# Shaping a minibinder for a Candida glabrata protein

A tryptophan on a loop is the most distinctive residue of this site, which also offers a helical leucine and a stretch rich in lysine. The target is a protein, or possibly one domain of it, encoded on chromosome K of Candida glabrata (Nakaseomyces) strain CBS138.

Target sequence: MQMERDKMAFKVPQMKPPQINVSDEPRSVLMDVPVQASCSTLRAGGYRNKVKLAPGHSALDWQEMVSTKGKAGKLITGIDSIREDPKVLEHFKEVNSPQSLIQLERGVPTYAIRPPLCIDAHELARHNTAEDCWTVINGKVYSISSYLSFHPGGAKILIDKSSGQDSTVLFNRYHRWISVEKMLETCLVGVYVG

Starting minibinder, 91 residues: SELEEYKEEILAAPNPNEADRAFSQFLYESPDPMSEMKELLREILEEIKDNPEKVRYLLEVVRVSKSMVNDGDEEAKALFSELERILEELQ

Here is the predicted structure of the unmutated complex.
């Protein structure tokens, strides 16, 4: 009952739900009718392709990863690639404070570095693959490479619409009551400075 | 119906994580996730009220969901708090 990642992504704008009262409804009324269909009506990139999450890829599983591997800094990708190119590293050092750079060299996970690392548009754009996927949400840069397989809409839509670019509108549309900052807490790379 | 299919998947889940996986998939596909969550939960609560293990599974899912709500979303906070209260009374 699971699909591997890299399936065709689908996307739907979520409407703000009406306020509902779950606890007080009579049972017989509640069993009358399913309220909504799952079929997407936004066809300009299609939501006909249902991507099923693999076993072990629930939101509970993701939160366990955030609080365990993530706390150890193991959900962040792409930092080594900065060190591998001298011109990239030189520019990165120019953009960031010495205090932040010292913490990074000492192995402090990026989500815990203060002041936060500064990521400009050129650096953001370098992290645009499934294996190393960064995005900007509400002015913050997150490494979402590890999250891709936990996304209920599939990895492909996130790679296509979020990798190396600002995905604030996309995330706020589909995660309206969920705090992205809490969901991606230990995936934080730094702040976006344009 | 798709609601019935997800309901049966959630009820058959062997642990809270698998119940949550089906629940999250259902909500992501929904054009009106809060309304559909209410309807699904009405049906599930009736089916699990005498099954303490399934009540405990759903309570774990609700508690995590509650912790993830945006601080300014009073409607969602109230809904998940009410669900938590109901499930705690069913334990």
């Amino acid at each position: 009952m699971q699909m591997e990642r890299d399936k065709m992504a689908f996307k739907v704008p979520q409407m703000k739900p009406p306020q509902i009262n779950v606890s007080d409804e009579p049972r017989s009324v509640l069993m009358d009718v399913p309220v909504q269909a799952s079929c997407s009506t936004l066809r300009a990139g299609g939501y006909r392709n249902k991507v099923k999450l693999a076993p072990g890829h629930s939101a509970l599983d993701w939160q366990e990863m955030v609080s365990t591997k993530g706390k150890a800094g193991k959900l962040i990708t792409g930092i080594d690639s900065i060190r591998e190119d001298p011109k990239v590293l030189e520019h990165f050092k120019e953009v960031n404070s010495p205090q932040s750079l010292i913490q990074l060299e000492r192995g402090v996970p990026t989500y815990a570095i203060r002041p936060p690392l500064c990521i400009d548009a050129h650096e953001l754009a370098r992290h645009n693959t499934a294996e190393d996927c960064w995005t900007v949400i509400n002015g913050k840069v997150y490494s979402i490479s590890s999250y891709l397989s936990f996304h209920p809409g599939g990895a492909k839509i996130l790679i296509d619409k979020s990798s190396g670019q600002d995905s604030t509108v996309l995330f706020n549309r589909y995660h309206r009551w969920i705090s992205v900052e809490k969901m991606l807490e230990t995936c934080l790379v730094g702040v976006y400075v344009g | 119906s798709e609601l019935e299919e997800y309901k049966e998947e959630i009820l058959a889940a062997p642990n809270p994580n698998e119940a949550d996986r089906a629940f999250s998939q259902f909500l992501y596909e929904s054009p009106d996730p809060m309304s559909e969550m209410k309807e699904l939960l009405r049906e599930i609560l009736e089916e699990i009220k005498d099954n303490p293990e399934k009540v405990r599974y759903l309570l774990e899912v609700v508690r995590v969901s509650k912790s993830m709500v945006n601080d300014g979303d009073e409607e969602a906070k109230a809904l998940f708090s009410e669900l938590e209260r109901i499930l705690e009374e069913l334990q």

Every structure and change in binding described here comes from computation, not measurement. Each variant mutates the working design, meaning the best binder so far.

## Helices 1 to 3 of the binder

What happens when Asn17 changes to Thr?

Prediction: Modelled binding is much weaker. Asn17, on helix 2, rests against target Leu60 and hydrogen-bonds to target Asp61, whereas threonine only grazes them. Its shorter, branched side chain probably cannot reach. The binder shifts, and its Arg21 loses target Leu53, Ala54 and Pro55.

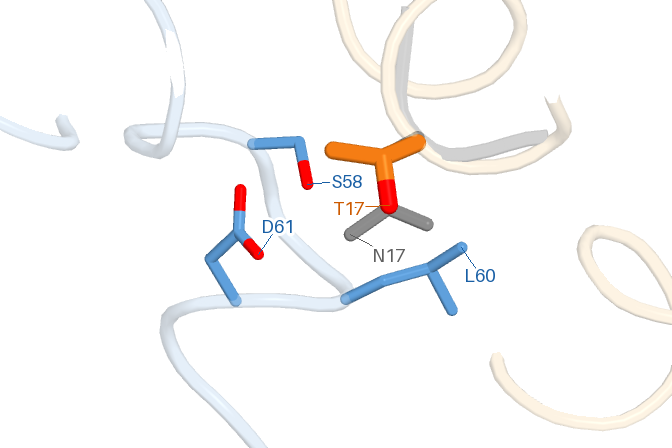
Asn17 (gray) to Thr (orange) near target Ser58, Leu60 and Asp61 (blue), with the old binder overlaid on the new pose. These views use one predicted model apiece and draw its polar contacts as dashes; a bond that most other predictions lack is treated as absent in the text.

How does Asp20 to Lys fare alongside Glu39 to Arg?

Prediction: Expected binding is far weaker. Asp20, on helix 2, hydrogen-bonds to the backbone of target Ala59 and Leu60, while Glu39, on helix 3, has no lasting contact. A lysine side chain cannot accept such bonds, but the variant yields no reliable pose to confirm this explanation.

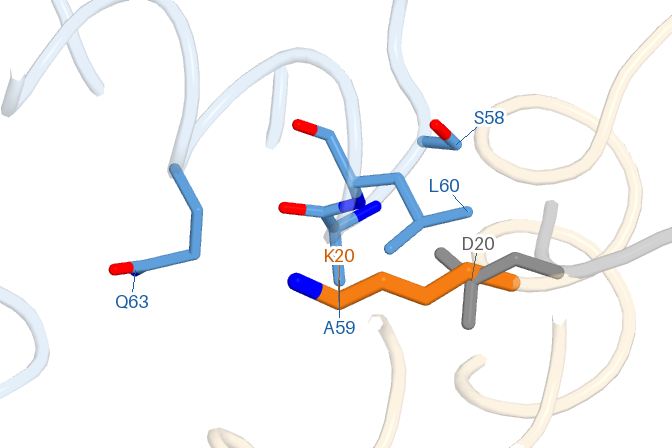
Asp20 to Lys, placed on the earlier pose beside target Ser58, Ala59 and Leu60.

What does Tyr6 to Asp do?

Prediction: It makes computed binding much weaker. Tyr6, on helix 1, only brushes target Lys52; aspartate forms a salt bridge with target Lys50. Binder Asp20 and Arg21 lose contacts, however, suggesting that the new pairing comes at the expense of helix 2.

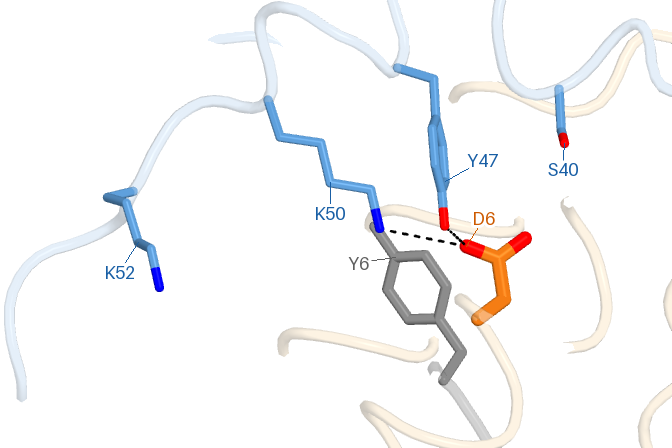
Tyr6 to Asp near target Tyr47, Lys50 and Lys52.

What about Asp20 to Gln with Glu39 to Asp?

Prediction: Modelled binding is weaker. Glutamine keeps the hydrogen bond to the target's Ala59 backbone but loses that to Leu60, and position 39 stays uninvolved. The shifted pose also brings binder Glu18 near target Asp61, where like charges may repel.

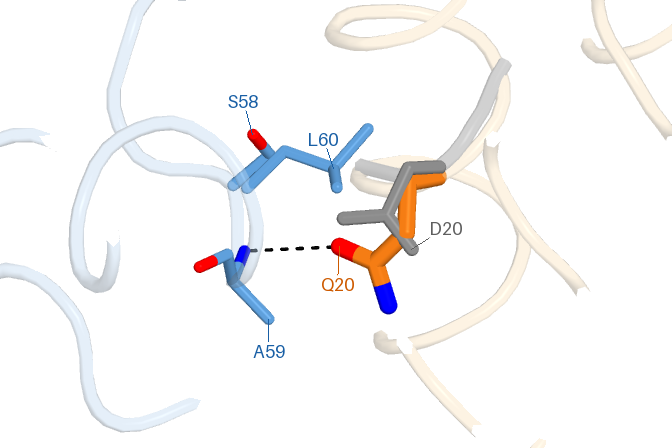
Asp20 to Gln, overlaid beside target Ser58, Ala59 and Leu60.

## The binder's loops and helix 3

What follows from Val69 to Glu?

Prediction: Much weaker binding is expected. Val69, in the loop after helix 4, hydrogen-bonds through its backbone to target Lys182. Glutamate hardly meets the target, and binder Asp71 loses its salt bridge to that lysine. The added charge may rearrange the loop, and a new bridge from binder Asp73 to target Arg176 evidently does not compensate.

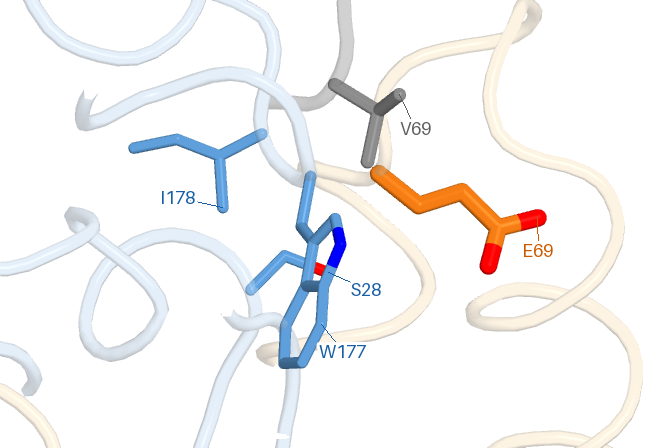
Val69 to Glu near target Trp177 and Ile178.

How do Asp32 to Tyr and Lys38 to Phe fare together?

Prediction: The pair gives weaker computed binding. Loop position 32 remains marginal, while Phe38, on helix 3, finds target Phe10, where lysine had no stable partner. Binder Asn17 loses target Leu60 and Asp61 as the pose moves, which may outweigh the aromatic contact.

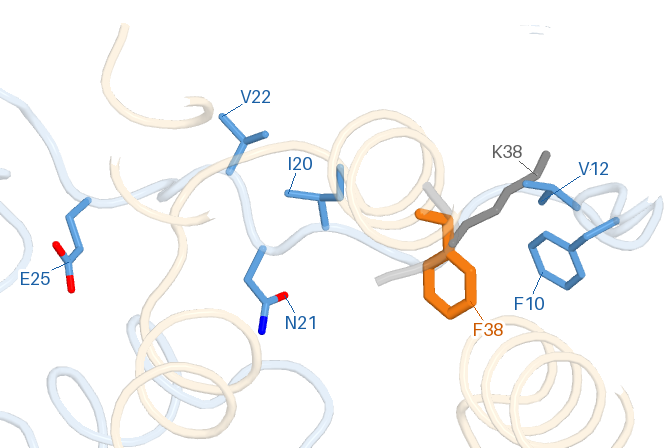
Lys38 to Phe near target Phe10, Val12 and Ile20.

What is the effect of Asn70 to His?

Prediction: Modelled binding is about the same, and Asn70 stays. Both residues hydrogen-bond to the target backbone at Arg176, Trp177 and Ile178, so this loop position seems to accept either polar side chain.

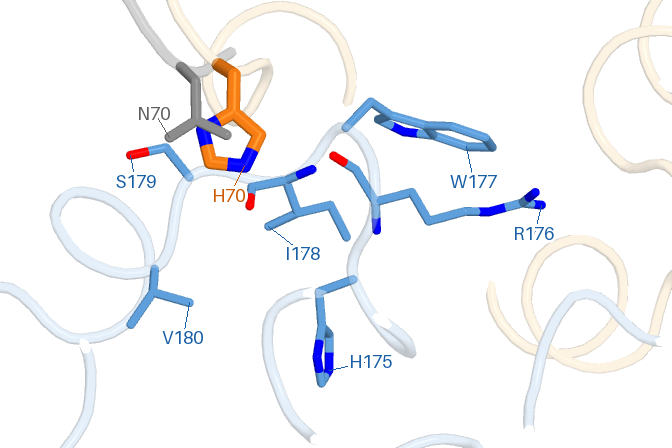
Asn70 to His beside target Arg176, Trp177, Ile178 and Ser179.

And Asp32 to Glu?

Prediction: Computed binding is stronger, and the mutation enters the working design. Aspartate only skims target Pro18, and glutamate has no consistent partner. The pose shifts, but the contacts do not explain the gain.

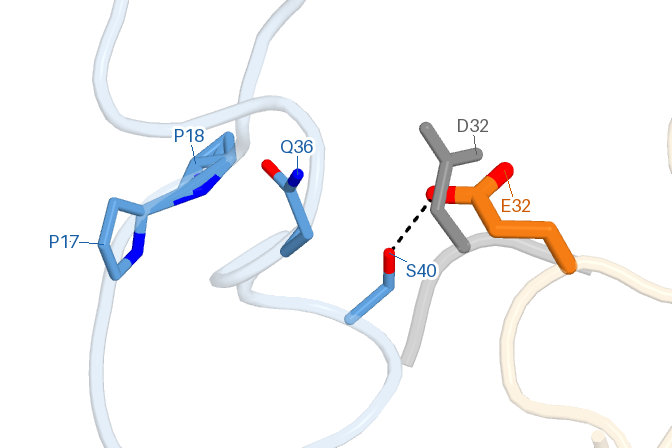
Asp32 to Glu, with target Pro17, Pro18, Gln36 and Ser40.

## Helices 2 and 4 and their neighbours

What happens with Gln25 to Asp?

Prediction: Expected binding becomes much weaker. Gln25, on helix 2, hydrogen-bonds to the backbone of target Val51 and Leu53. Aspartate, which is shorter and cannot donate hydrogen bonds, pairs with target Lys50 instead, and binder Asn17 loses its grip. This stretch of backbone appears to suit an amide.

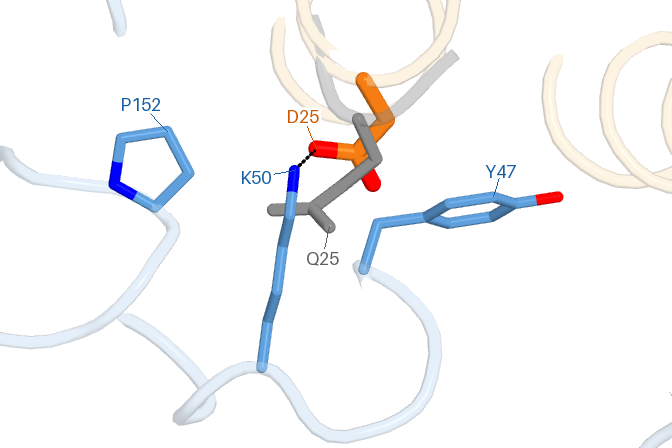
Gln25 to Asp, overlaid near target Tyr47, Lys50 and Pro152.

What comes of Met68 to Trp with Ala78 to Arg?

Prediction: Modelled binding is stronger, and both mutations are carried forward. Met68, on helix 4, lies against target Met183. Tryptophan keeps that contact and the backbone hydrogen bond to target Ser179, while also reaching target Ala59 and Trp62. Its broad ring plausibly covers this hydrophobic patch better. Position 78, on helix 5, has no persistent contact before or after, though neither mutation is tested alone.

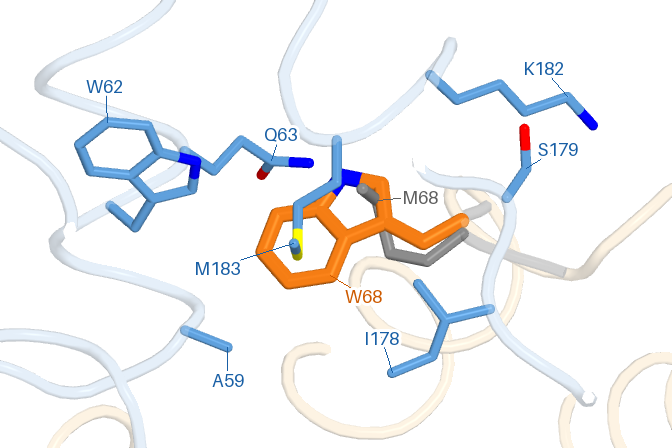
Met68 to Trp among target Ala59, Trp62, Ser179 and Met183.

How about Gln25 to Leu with Glu36 to Lys?

Prediction: Far weaker binding is computed. Leucine still touches target Pro152, but its side chain cannot make glutamine's hydrogen bonds to the target backbone. On helix 3, reversing the charge of Glu36 removes a salt bridge with target Arg48. Either loss could matter.

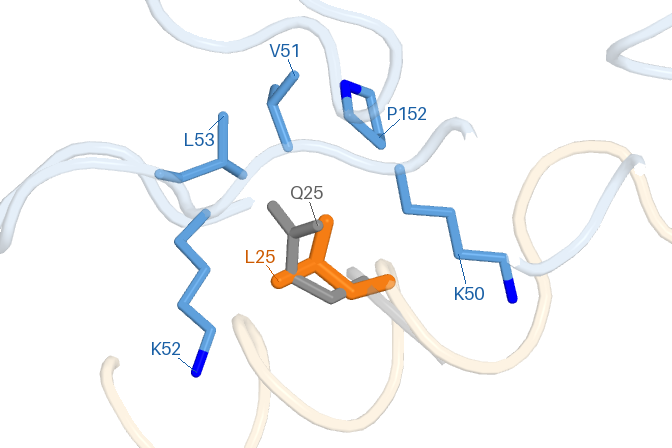
Gln25 to Leu near target Val51, Leu53 and Pro152.

What do Asp20 to Ser and Lys38 to Arg do together?

Prediction: They leave modelled binding much weaker. Serine scarcely reaches the target and loses aspartate's hydrogen bonds to the Ala59 and Leu60 backbone, perhaps because it is small and uncharged. Neither residue at position 38 engages the target consistently.

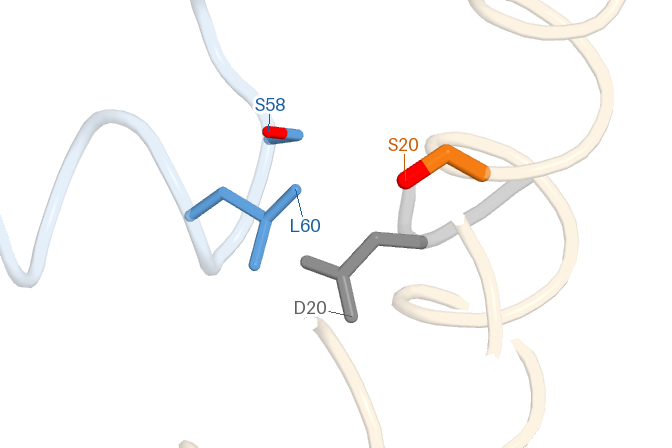
Asp20 to Ser, overlaid beside target Ser58 and Leu60.

What results from Glu18 to Leu with Glu60 to Asp?

Prediction: Binding is expected to be much weaker. On helix 2, position 18 gives up a faint contact with target Pro55 and Gly56; on helix 4, binder Asp60 still meets target Leu60. These local changes explain little, although the pose shifts and binder Asn17 loses its partners.

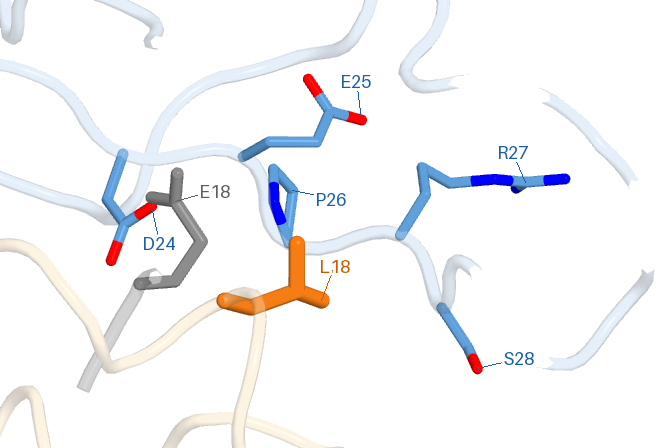
Glu18 to Leu, overlaid near target Asp24, Glu25, Pro26 and Arg27.

And Asn17 to Lys with Met34 to Leu?

Prediction: Computed binding is far weaker. Lysine forms a salt bridge with target Asp61 but gives up asparagine's contact with target Leu60. On helix 3, leucine loses methionine's hold on target Trp177. The lost packing may count for more than the charge pair, but the mutations cannot be separated.

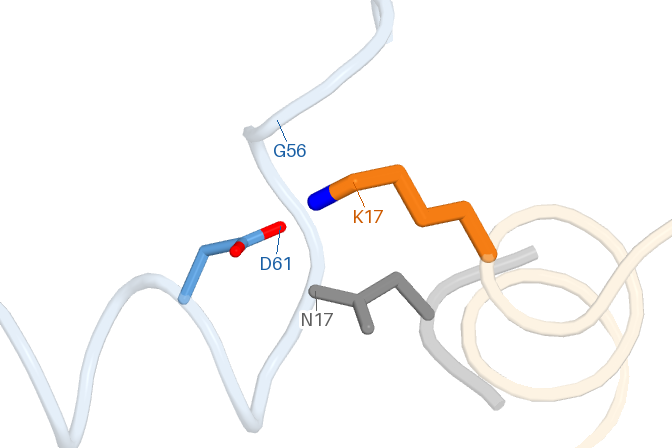
Asn17 to Lys, overlaid near target Gly56 and Asp61.

## The flanks on helices 1 and 3

How does Glu2 to Leu fare with Met34 to Arg?

Prediction: Modelled binding hardly changes, and neither mutation is kept. Leu2, on helix 1, loses glutamate's salt bridges to target Arg48 and Lys50. Arg34 lies against target Trp177 as methionine does, probably using its long side chain. New links from binder Tyr6 and Glu29 to target Lys52 may offset the loss.

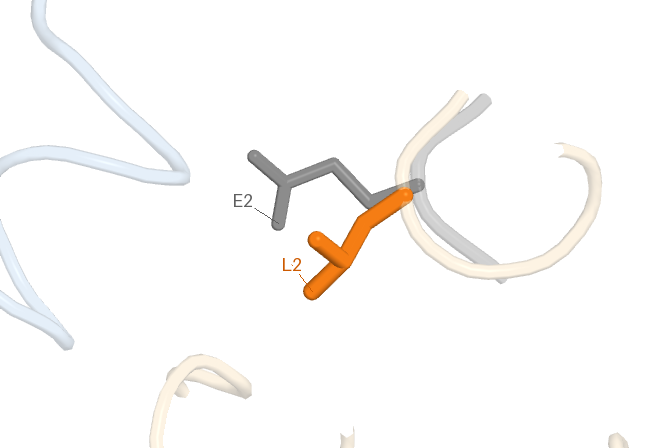
Glu2 to Leu, overlaid, with no target residue near enough to draw.

What does Lys38 to Arg do alone?

Prediction: Expected binding is essentially unchanged, so Lys38 stays. Neither side chain has a steady target partner. This neutral result points to Ser20 as the likely cause of the large loss when the two mutations are combined.

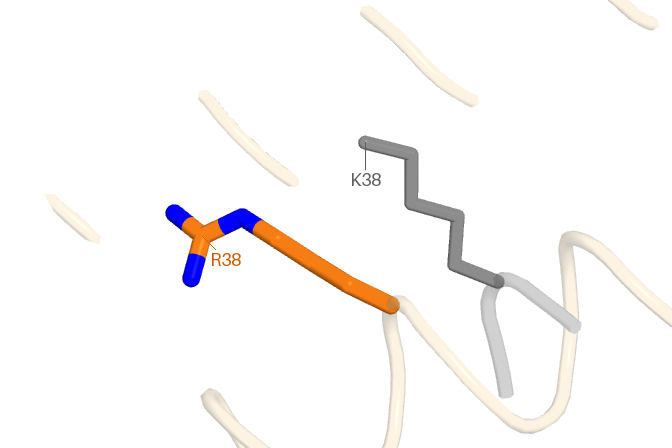
Lys38 to Arg, with no target residue close enough to show.

## The whole interface

The best design carries Asp32 to Glu, Met68 to Trp and Ala78 to Arg, and its predicted binding is much stronger than that of the starting design.

Final sequence: SELEEYKEEILAAPNPNEADRAFSQFLYESPEPMSEMKELLREILEEIKDNPEKVRYLLEVVRVSKSWVNDGDEEAKRLFSELERILEELQ

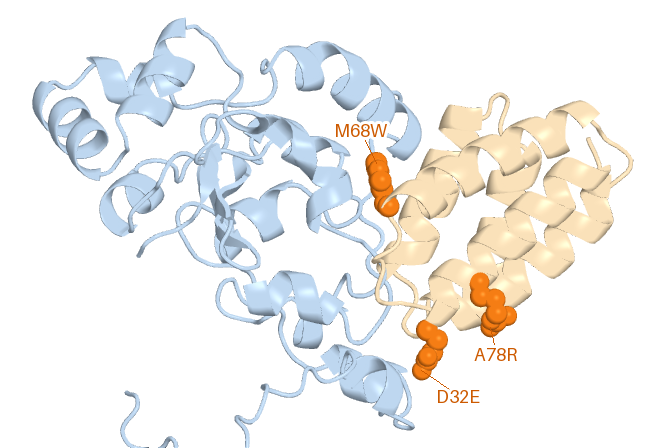
The final complex, with the target pale blue, the binder pale orange and the mutated side chains as orange spheres.

The predictions favor a binder whose helix 2 offers polar side chains of matching length: Asn17 for target Leu60 and Asp61, Asp20 for the target backbone at Ala59 and Leu60, and Gln25 for that at Val51, Leu53 and Pro152. Every variant altering these positions has weaker predicted binding, though several carry a second mutation. Binder Arg21 and Tyr28 also line this face but are untested.

The models also favor the variant with a large aromatic at binder position 68, against target Ala59, Trp62 and Met183. Around target Trp177, they keep the binder's Val69 and tolerate Asn or His at 70 and a long side chain at 34. Glutamate is preferred at 32, for unclear reasons.

They argue against an acid at binder position 6, 25 or 69, and against trading backbone hydrogen bonds or close packing for a new salt bridge.